The surface covered by this binder was a stretch of β-sheet, with loops along its edge, on a bacterial phenylacetic acid degradation protein. A 70-residue minibinder lay across it on two helices. Every structure and outcome here came from computed predictions of the interface, and no affinity was measured.

The target sequence: MNNLVEEANVIFANDRFATKLCGANIESVSENEVICSMEITKDHLNAVGTVMGGAIFTLADFTFAVASNFHKDVTVSVDSHISFLGVAKGKKLIAKSKCVKEGRSTCFYEIAIADELDNKVATVSVTGFKKRG

The starting binder: PTLTFQFLEFEVEVEVADDDKESQADLRELAATHQEYIREGYVTAEQAVSAVRGLASYLGVGPFRARRTN

Backbone model:
Amino acid sequence: MNNLVEEANVIFANDRFATKLCGANIESVSENEVICSMEITKDHLNAVGTVMGGAIFTLADFTFAVASNFHKDVTVSVDSHISFLGVAKGKKLIAKSKCVKEGRSTCFYEIAIADELDNKVATVSVTGFKKRG
Amino acid sequence: PTLTFQFLEFEVEVEVADDDKESQADLRELAATHQEYIREGYVTAEQAVSAVRGLASYLGVGPFRARRTN
Repeated sequence: MNNLVEEANVIFANDRFATKLCGANIESVSENEVICSMEITKDHLNAVGTVMGGAIFTLADFTFAVASNFHKDVTVSVDSHISFLGVAKGKKLIAKSKCVKEGRSTCFYEIAIADELDNKVATVSVTGFKKRG
Repeated sequence: PTLTFQFLEFEVEVEVADDDKESQADLRELAATHQEYIREGYVTAEQAVSAVRGLASYLGVGPFRARRTN
């Protein structure tokens, strides 16, 4: 676990929009689940003071990238859907991946996003395509 | 050929070159999995249509068409 997170941090450090600009962090990497987090800052808030949908999606997309690409074929998203379920009330967003299906050339993931108080914030579904060569 | 997929009330067509067997297989796999996802409640029919459009666009194949079948 600790070794896998350290390795993933090196591999995905170049996803700088997610890691540097938005502050996404990898918390754990396992065979069946990747957990990422993002501390909520003023830079994530929209004009009415709630977390901007783009920040939420960025965390979900980064979590998908780690889950689908780490020690696997290079995978891109070809379709994503986000449903906003509620407003974050805590200080941190937490994203957890679930691989629903891993096929020969395609995959499907769900990413569940909540705050650290366990308020549900969003769910994202992602259709991935495994690049050839 | 023209690949045709049904997602509840939607029919989707994608034109793919006859010799592009890999794109044909990829689209058939994605359509079959999304038909299953509809039955299992992971996606709506509209979301399945969107996923096929996304893959077709990524593969550079088409034209893509979708219509309601009522």

The first helix ran from the target's Arg104 and Arg132 toward Lys101 and Phe108. The second lay over its Val76, Val78, Asp79, His81 and Phe129. Each step altered the baseline, the best design up to that point, and was compared with it.

We began with A51H, in the second helix, where the binder's alanine rested against the target's Asp79 and Thr127. Predicted binding was far weaker. The model could not place this binder with confidence, probably because an imidazole ring needs much more room than a methyl group.

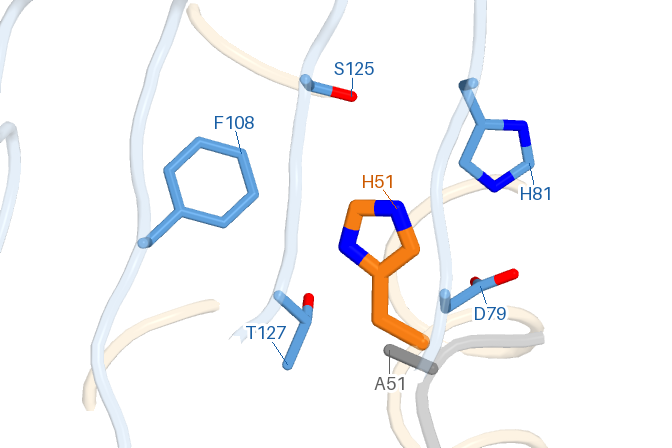
A51H near the target's Asp79, His81 and Thr127, with the old side chain gray, the new one orange and target residues blue. Only one of the repeated predictions is pictured each time, with dashes for its possible hydrogen bonds; some don't hold up in repeat predictions, and the text doesn't count them.

One turn along, L55Y replaced a leucine that lay against the target's Val78 and Phe129. This design was much less likely to bind, by the model. No reliable complex emerged, suggesting that the nonpolar patch could not accommodate a large ring tipped with a hydroxyl.

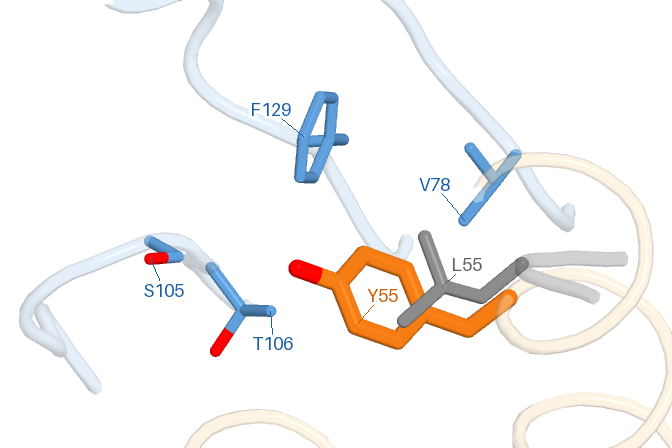
L55Y beside the target's Val78 and Phe129.

L30M/Q47W altered both helices. Leu30 had touched the target's Thr106, and Gln47 its His81. Together the changes weakened predicted binding. Met30 reached Thr127 as well as Thr106, and Trp47 added a hydrogen bond to His81. Elsewhere some contacts formed and others vanished, including that of the binder's Ala51 with Asp79. The larger side chains may have shifted the fit, though neither could be blamed individually.

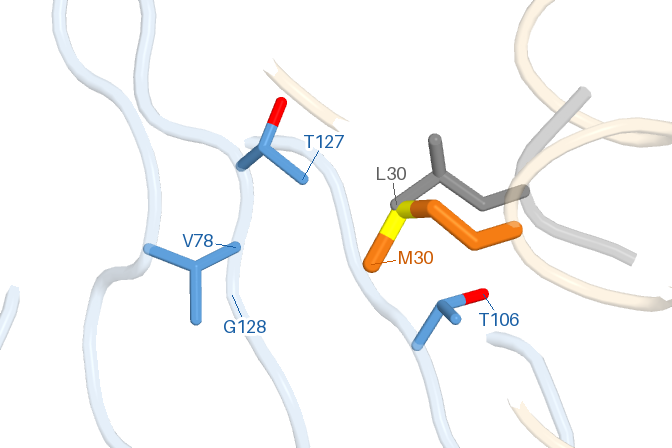
L30M with the target's Val78, Thr106 and Thr127.

L55F returned to the leucine over the target's Val78 and Phe129. Predicted binding fell steeply. Phenylalanine touched the same partners, while the binder's Gln47 gained a hydrogen bond to His81 and its Glu29 lost one to the Thr106 backbone. These shifts hardly explained so large a drop. Taken with the tyrosine result, it suggested that a rigid ring fitted here less well than branched leucine, with or without a hydroxyl.

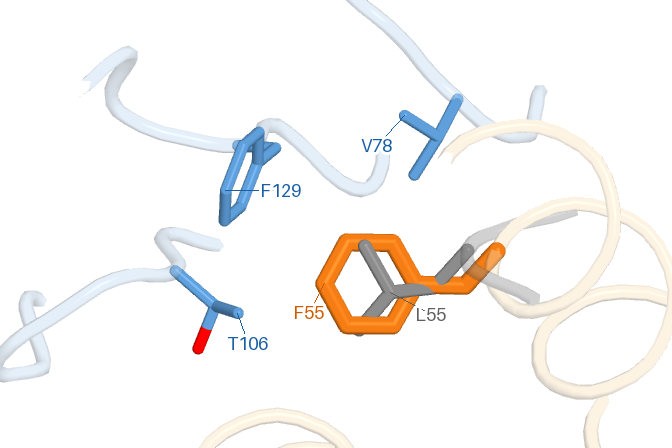
L55F with the target's Val78, Thr106 and Phe129.

D26E lengthened an acid in the first helix by one methylene. Asp26 had formed salt bridges with the target's Arg104 and Arg132, hydrogen-bonded to Ser105 and leaned on Phe129. By the model, binding became far less likely. Glu26 kept only the Phe129 contact, and the binder's Glu29 lost its hydrogen bonds to Thr106. With the charge unchanged, the likely cause was a carboxylate pushed out of register with its partners.

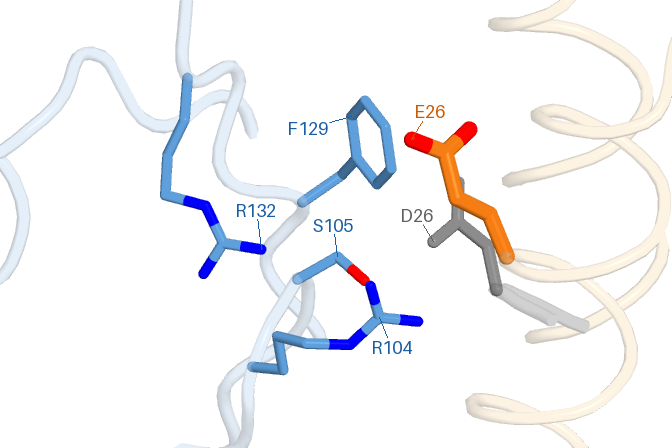
D26E among the target's Arg104, Ser105, Phe129 and Arg132.

Y42K fell in the loop between the helices, where tyrosine had rested on the target's Val100 and Glu110. Predicted binding was stronger, and this design became the baseline. Lys42 touched only Val100, and the binder's Glu29 gave up its Arg104 salt bridge and its bond to the Thr106 backbone, so the contacts did not account for the gain. A positive charge near Glu110 might have helped, but no salt bridge appeared there.

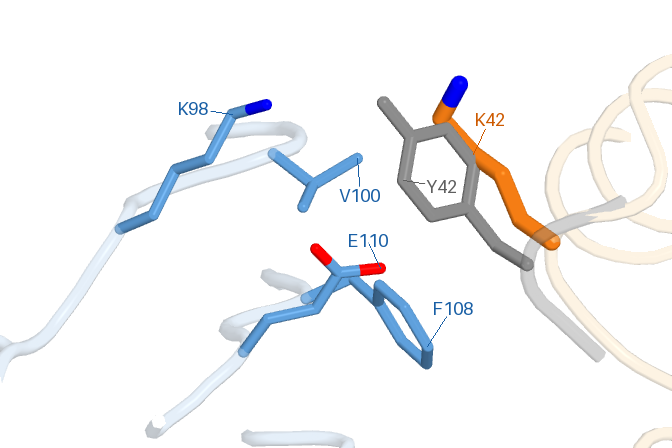
Y42K near the target's Lys98, Val100 and Glu110.

With Lys42 carried forward, E29D shortened an acid in the first helix. Glu29 lay against the target's Gly103 and hydrogen-bonded to the backbone of Arg104 and Ser105, and to the Ser105 side chain. The result was weaker predicted binding. Asp29 only grazed Arg104, apparently lacking the reach to accept hydrogen bonds from that loop.

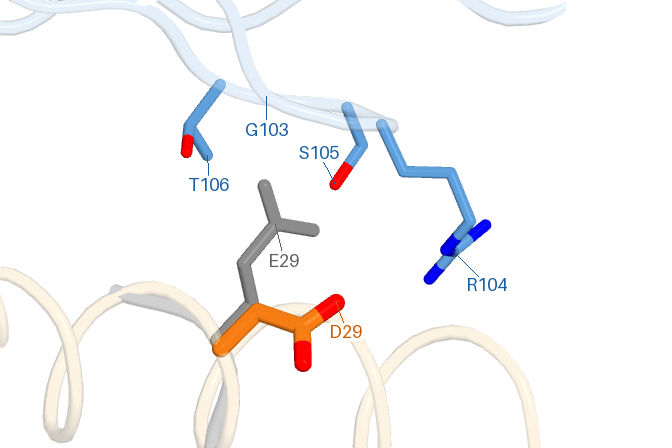
E29D facing the target's loop from Gly103 to Thr106.

E22K/A51D combined a charge reversal with a new acid. In this baseline Glu22 had no consistent partner, while Ala51 still sat on the target's Asp79 and Thr127. The pair left the design far less likely to bind, by the model, and no dependable placement was found. Aspartate could have been crowded, as histidine probably was, and repelled by Asp79. Lysine near the target's Arg132 may also have contributed.

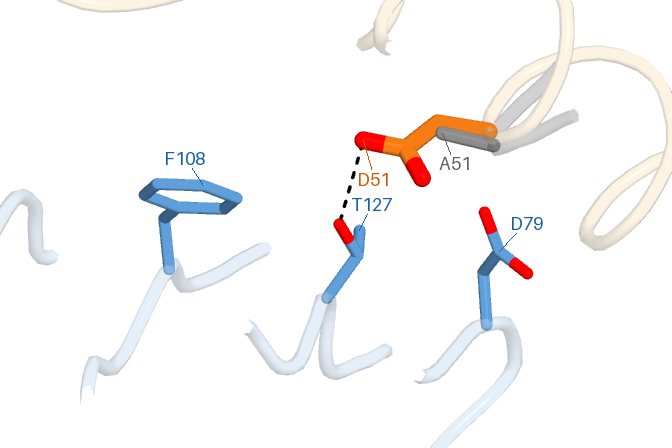
A51D with the target's Asp79, Phe108 and Thr127.

S23A removed a hydroxyl from a first-helix residue that made no lasting contact with the target. Predicted binding was essentially unchanged, and the baseline stood. Ala23 brushed the target's Arg132, and the binder's Glu29 regained its bond to the Thr106 backbone. The hydroxyl seemed to matter little at this edge.

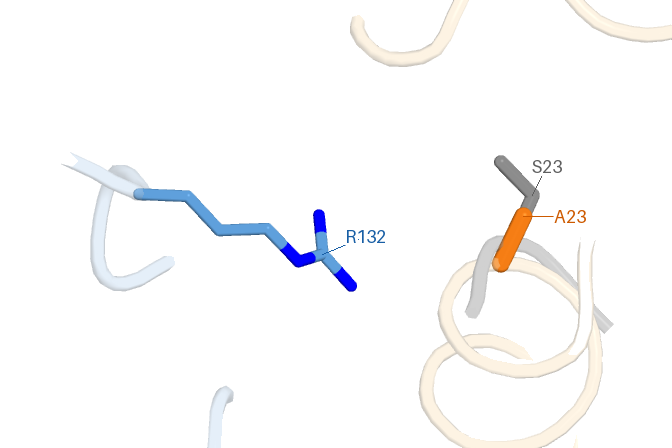
S23A beside the target's Arg132.

Next came E22A/H34E, both in the first helix. Glu22 lacked a regular contact, whereas His34 hydrogen-bonded to the target's Thr127. Much weaker predicted binding followed. Ala22 met Arg132 through packing and a backbone hydrogen bond, but Glu34 scarcely reached Thr127. Trading histidine's hydrogen bond for a poorly paired charge was a plausible cause, although the changes were not tested separately.

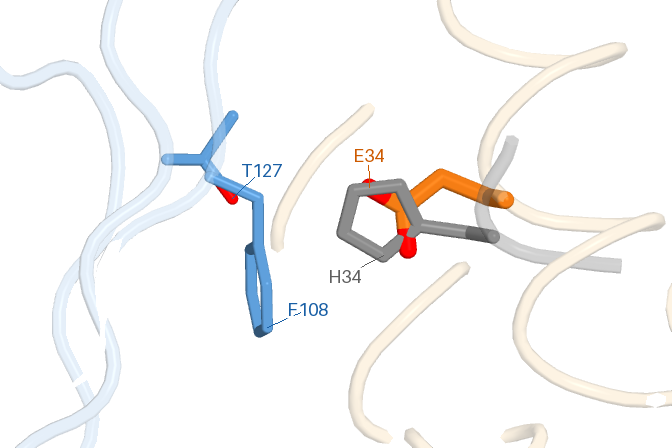
H34E with the target's Phe108 and Thr127.

In the second helix, S50Y replaced a serine that hydrogen-bonded to the target's Asp79. The model judged this design less likely to bind. Tyr50 made only glancing contact with Asp79, and the binder's neighbouring Ala51 lost touch with it. Tyrosine also has a hydroxyl, but probably held it too far from the helix to serve.

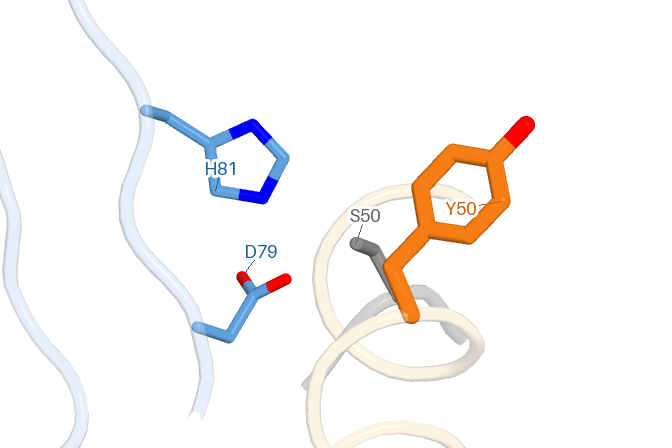
S50Y with the target's Asp79 and His81.

E11R reversed a charge on the binder's second strand, where glutamate had no regular target partner. Predicted binding stayed about level, so the change was not kept. Arginine found no partner either, as suited a position away from the interface.

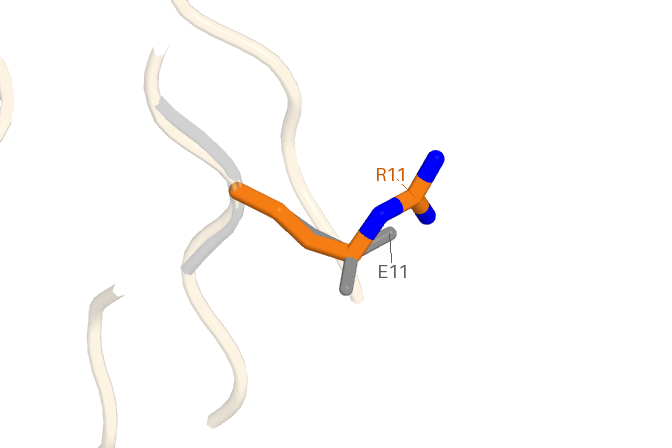
E11R, with no target residue close enough to be drawn.

E22Q/L30H took the charge off Glu22, which had no stable contact, and replaced the leucine now resting on the target's Thr106 and Thr127. Predicted binding was much weaker, and the model settled on no trustworthy arrangement. A polar ring may have fitted badly where leucine had packed. However, every replacement of Glu22 had come with another change and fared poorly, so a role for that acid could not be excluded.

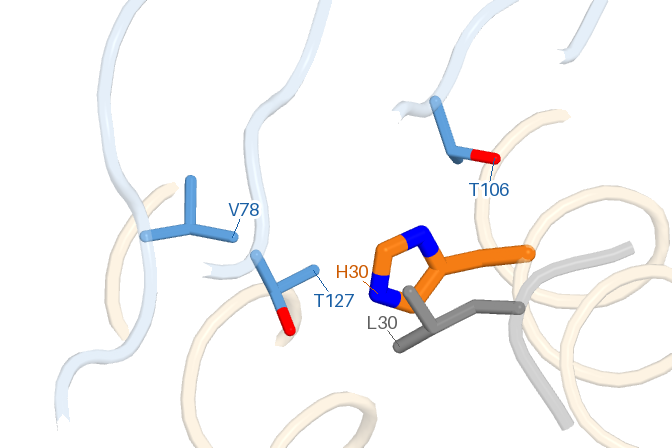
L30H with the target's Val78, Thr106 and Thr127.

E9P put proline into a binder loop, in place of a glutamate that did not engage the target. The design was about as likely to bind as before, by the model, and the baseline remained. Pro9 also stayed clear of the target, while the binder's Glu29 exchanged a hydrogen bond to Ser105 for one to the Thr106 backbone. The loop seemed to tolerate the stiffer residue.

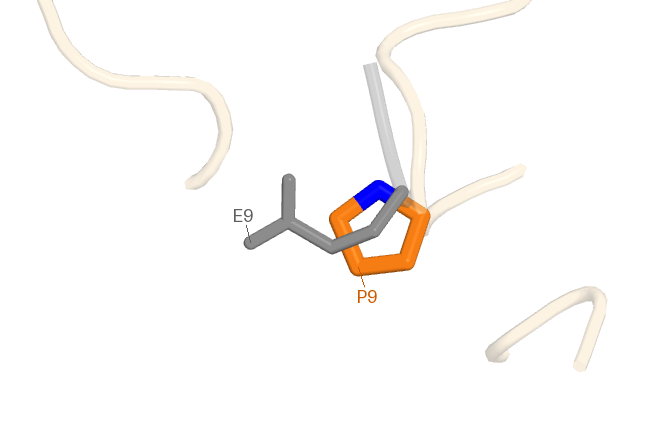
E9P, with no target residue near enough to show.

E29I revisited the glutamate that touched the target's Gly103 and hydrogen-bonded to Arg104 and Ser105. Predicted binding dropped sharply, with no convincing complex to inspect. Isoleucine's side chain cannot accept hydrogen bonds. Together with the milder loss from aspartate, this suggested that the loop called for both a polar tip and sufficient length.

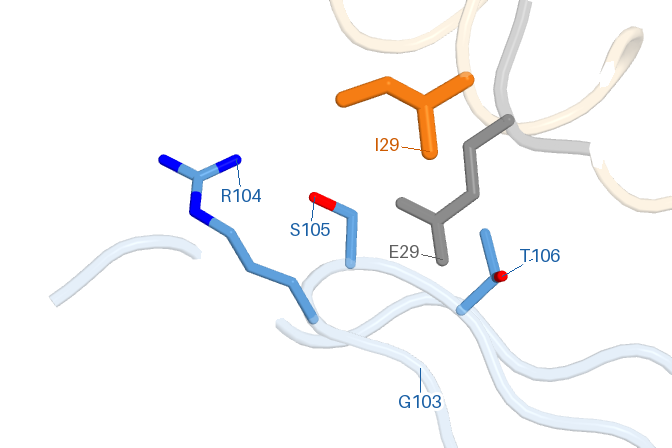
E29I at the target's Gly103, Arg104, Ser105 and Thr106.

Y37L/T69V paired a change in the first helix with one near the C-terminus. Tyr37 had lain against the target's Lys101 and Phe108, and Thr69 had no persistent contact. Predicted binding was far stronger, making this the new baseline. Leu37 kept the same partners, and Val69 remained off the interface. The binder's Glu36 gained a salt bridge to Lys101, its Glu22 a backbone hydrogen bond to Arg132, and its Glu29 a bond to the Thr106 backbone. The smaller leucine may have let the helix settle and freed Lys101 to pair, but neither change was tested alone.

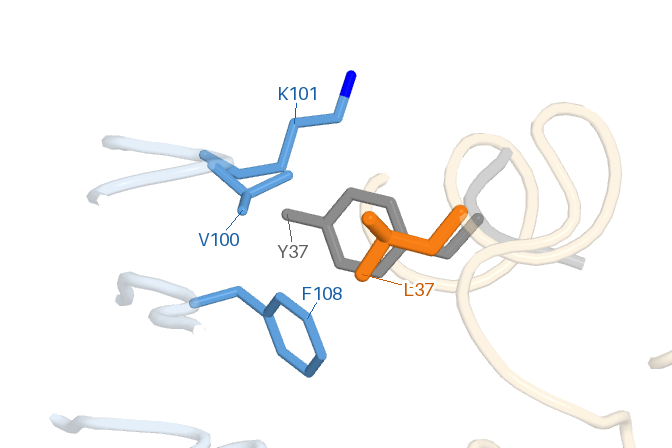
Y37L with the target's Val100, Lys101 and Phe108.

The best design overall therefore carried Y37L/Y42K/T69V. Its interface was modelled with confidence, and its predicted binding was far stronger than that of the start.

The final binder: PTLTFQFLEFEVEVEVADDDKESQADLRELAATHQELIREGKVTAEQAVSAVRGLASYLGVGPFRARRVN

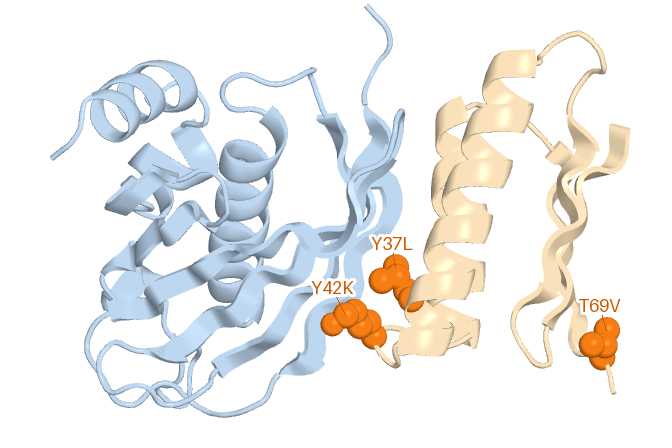
The whole final complex, with the target pale blue, the binder pale orange and side chains that differ from the start as orange spheres.

For this target, the predictions favored acids of the right length along the basic edge. The binder's Asp26 suited Ser105 and Arg132, while its longer Glu29 reached the loop from Gly103 to Thr106. In the final complex, Glu22 also paired with Arg132, and Glu36 and Glu40 with Lys101.

Over the sheet, they favored a close fit from modest side chains: the binder's Ala51 against Asp79 and Thr127, its Ser50 bonded to Asp79, and its Leu55 on Val78 and Phe129, flanked by Tyr58 and Leu59. Leu30 on Thr106 and His34 at Thr127 looked worth keeping, though the evidence came only from paired changes. Toward the turn between the helices, the model preferred Lys42 by Val100 and, in company with Val69, Leu37 on Lys101 and Phe108.

The predictions argued against extra bulk at binder positions 50 and 51, aromatic rings at 55, a longer acid at 26, and a shorter or nonpolar side chain at 29.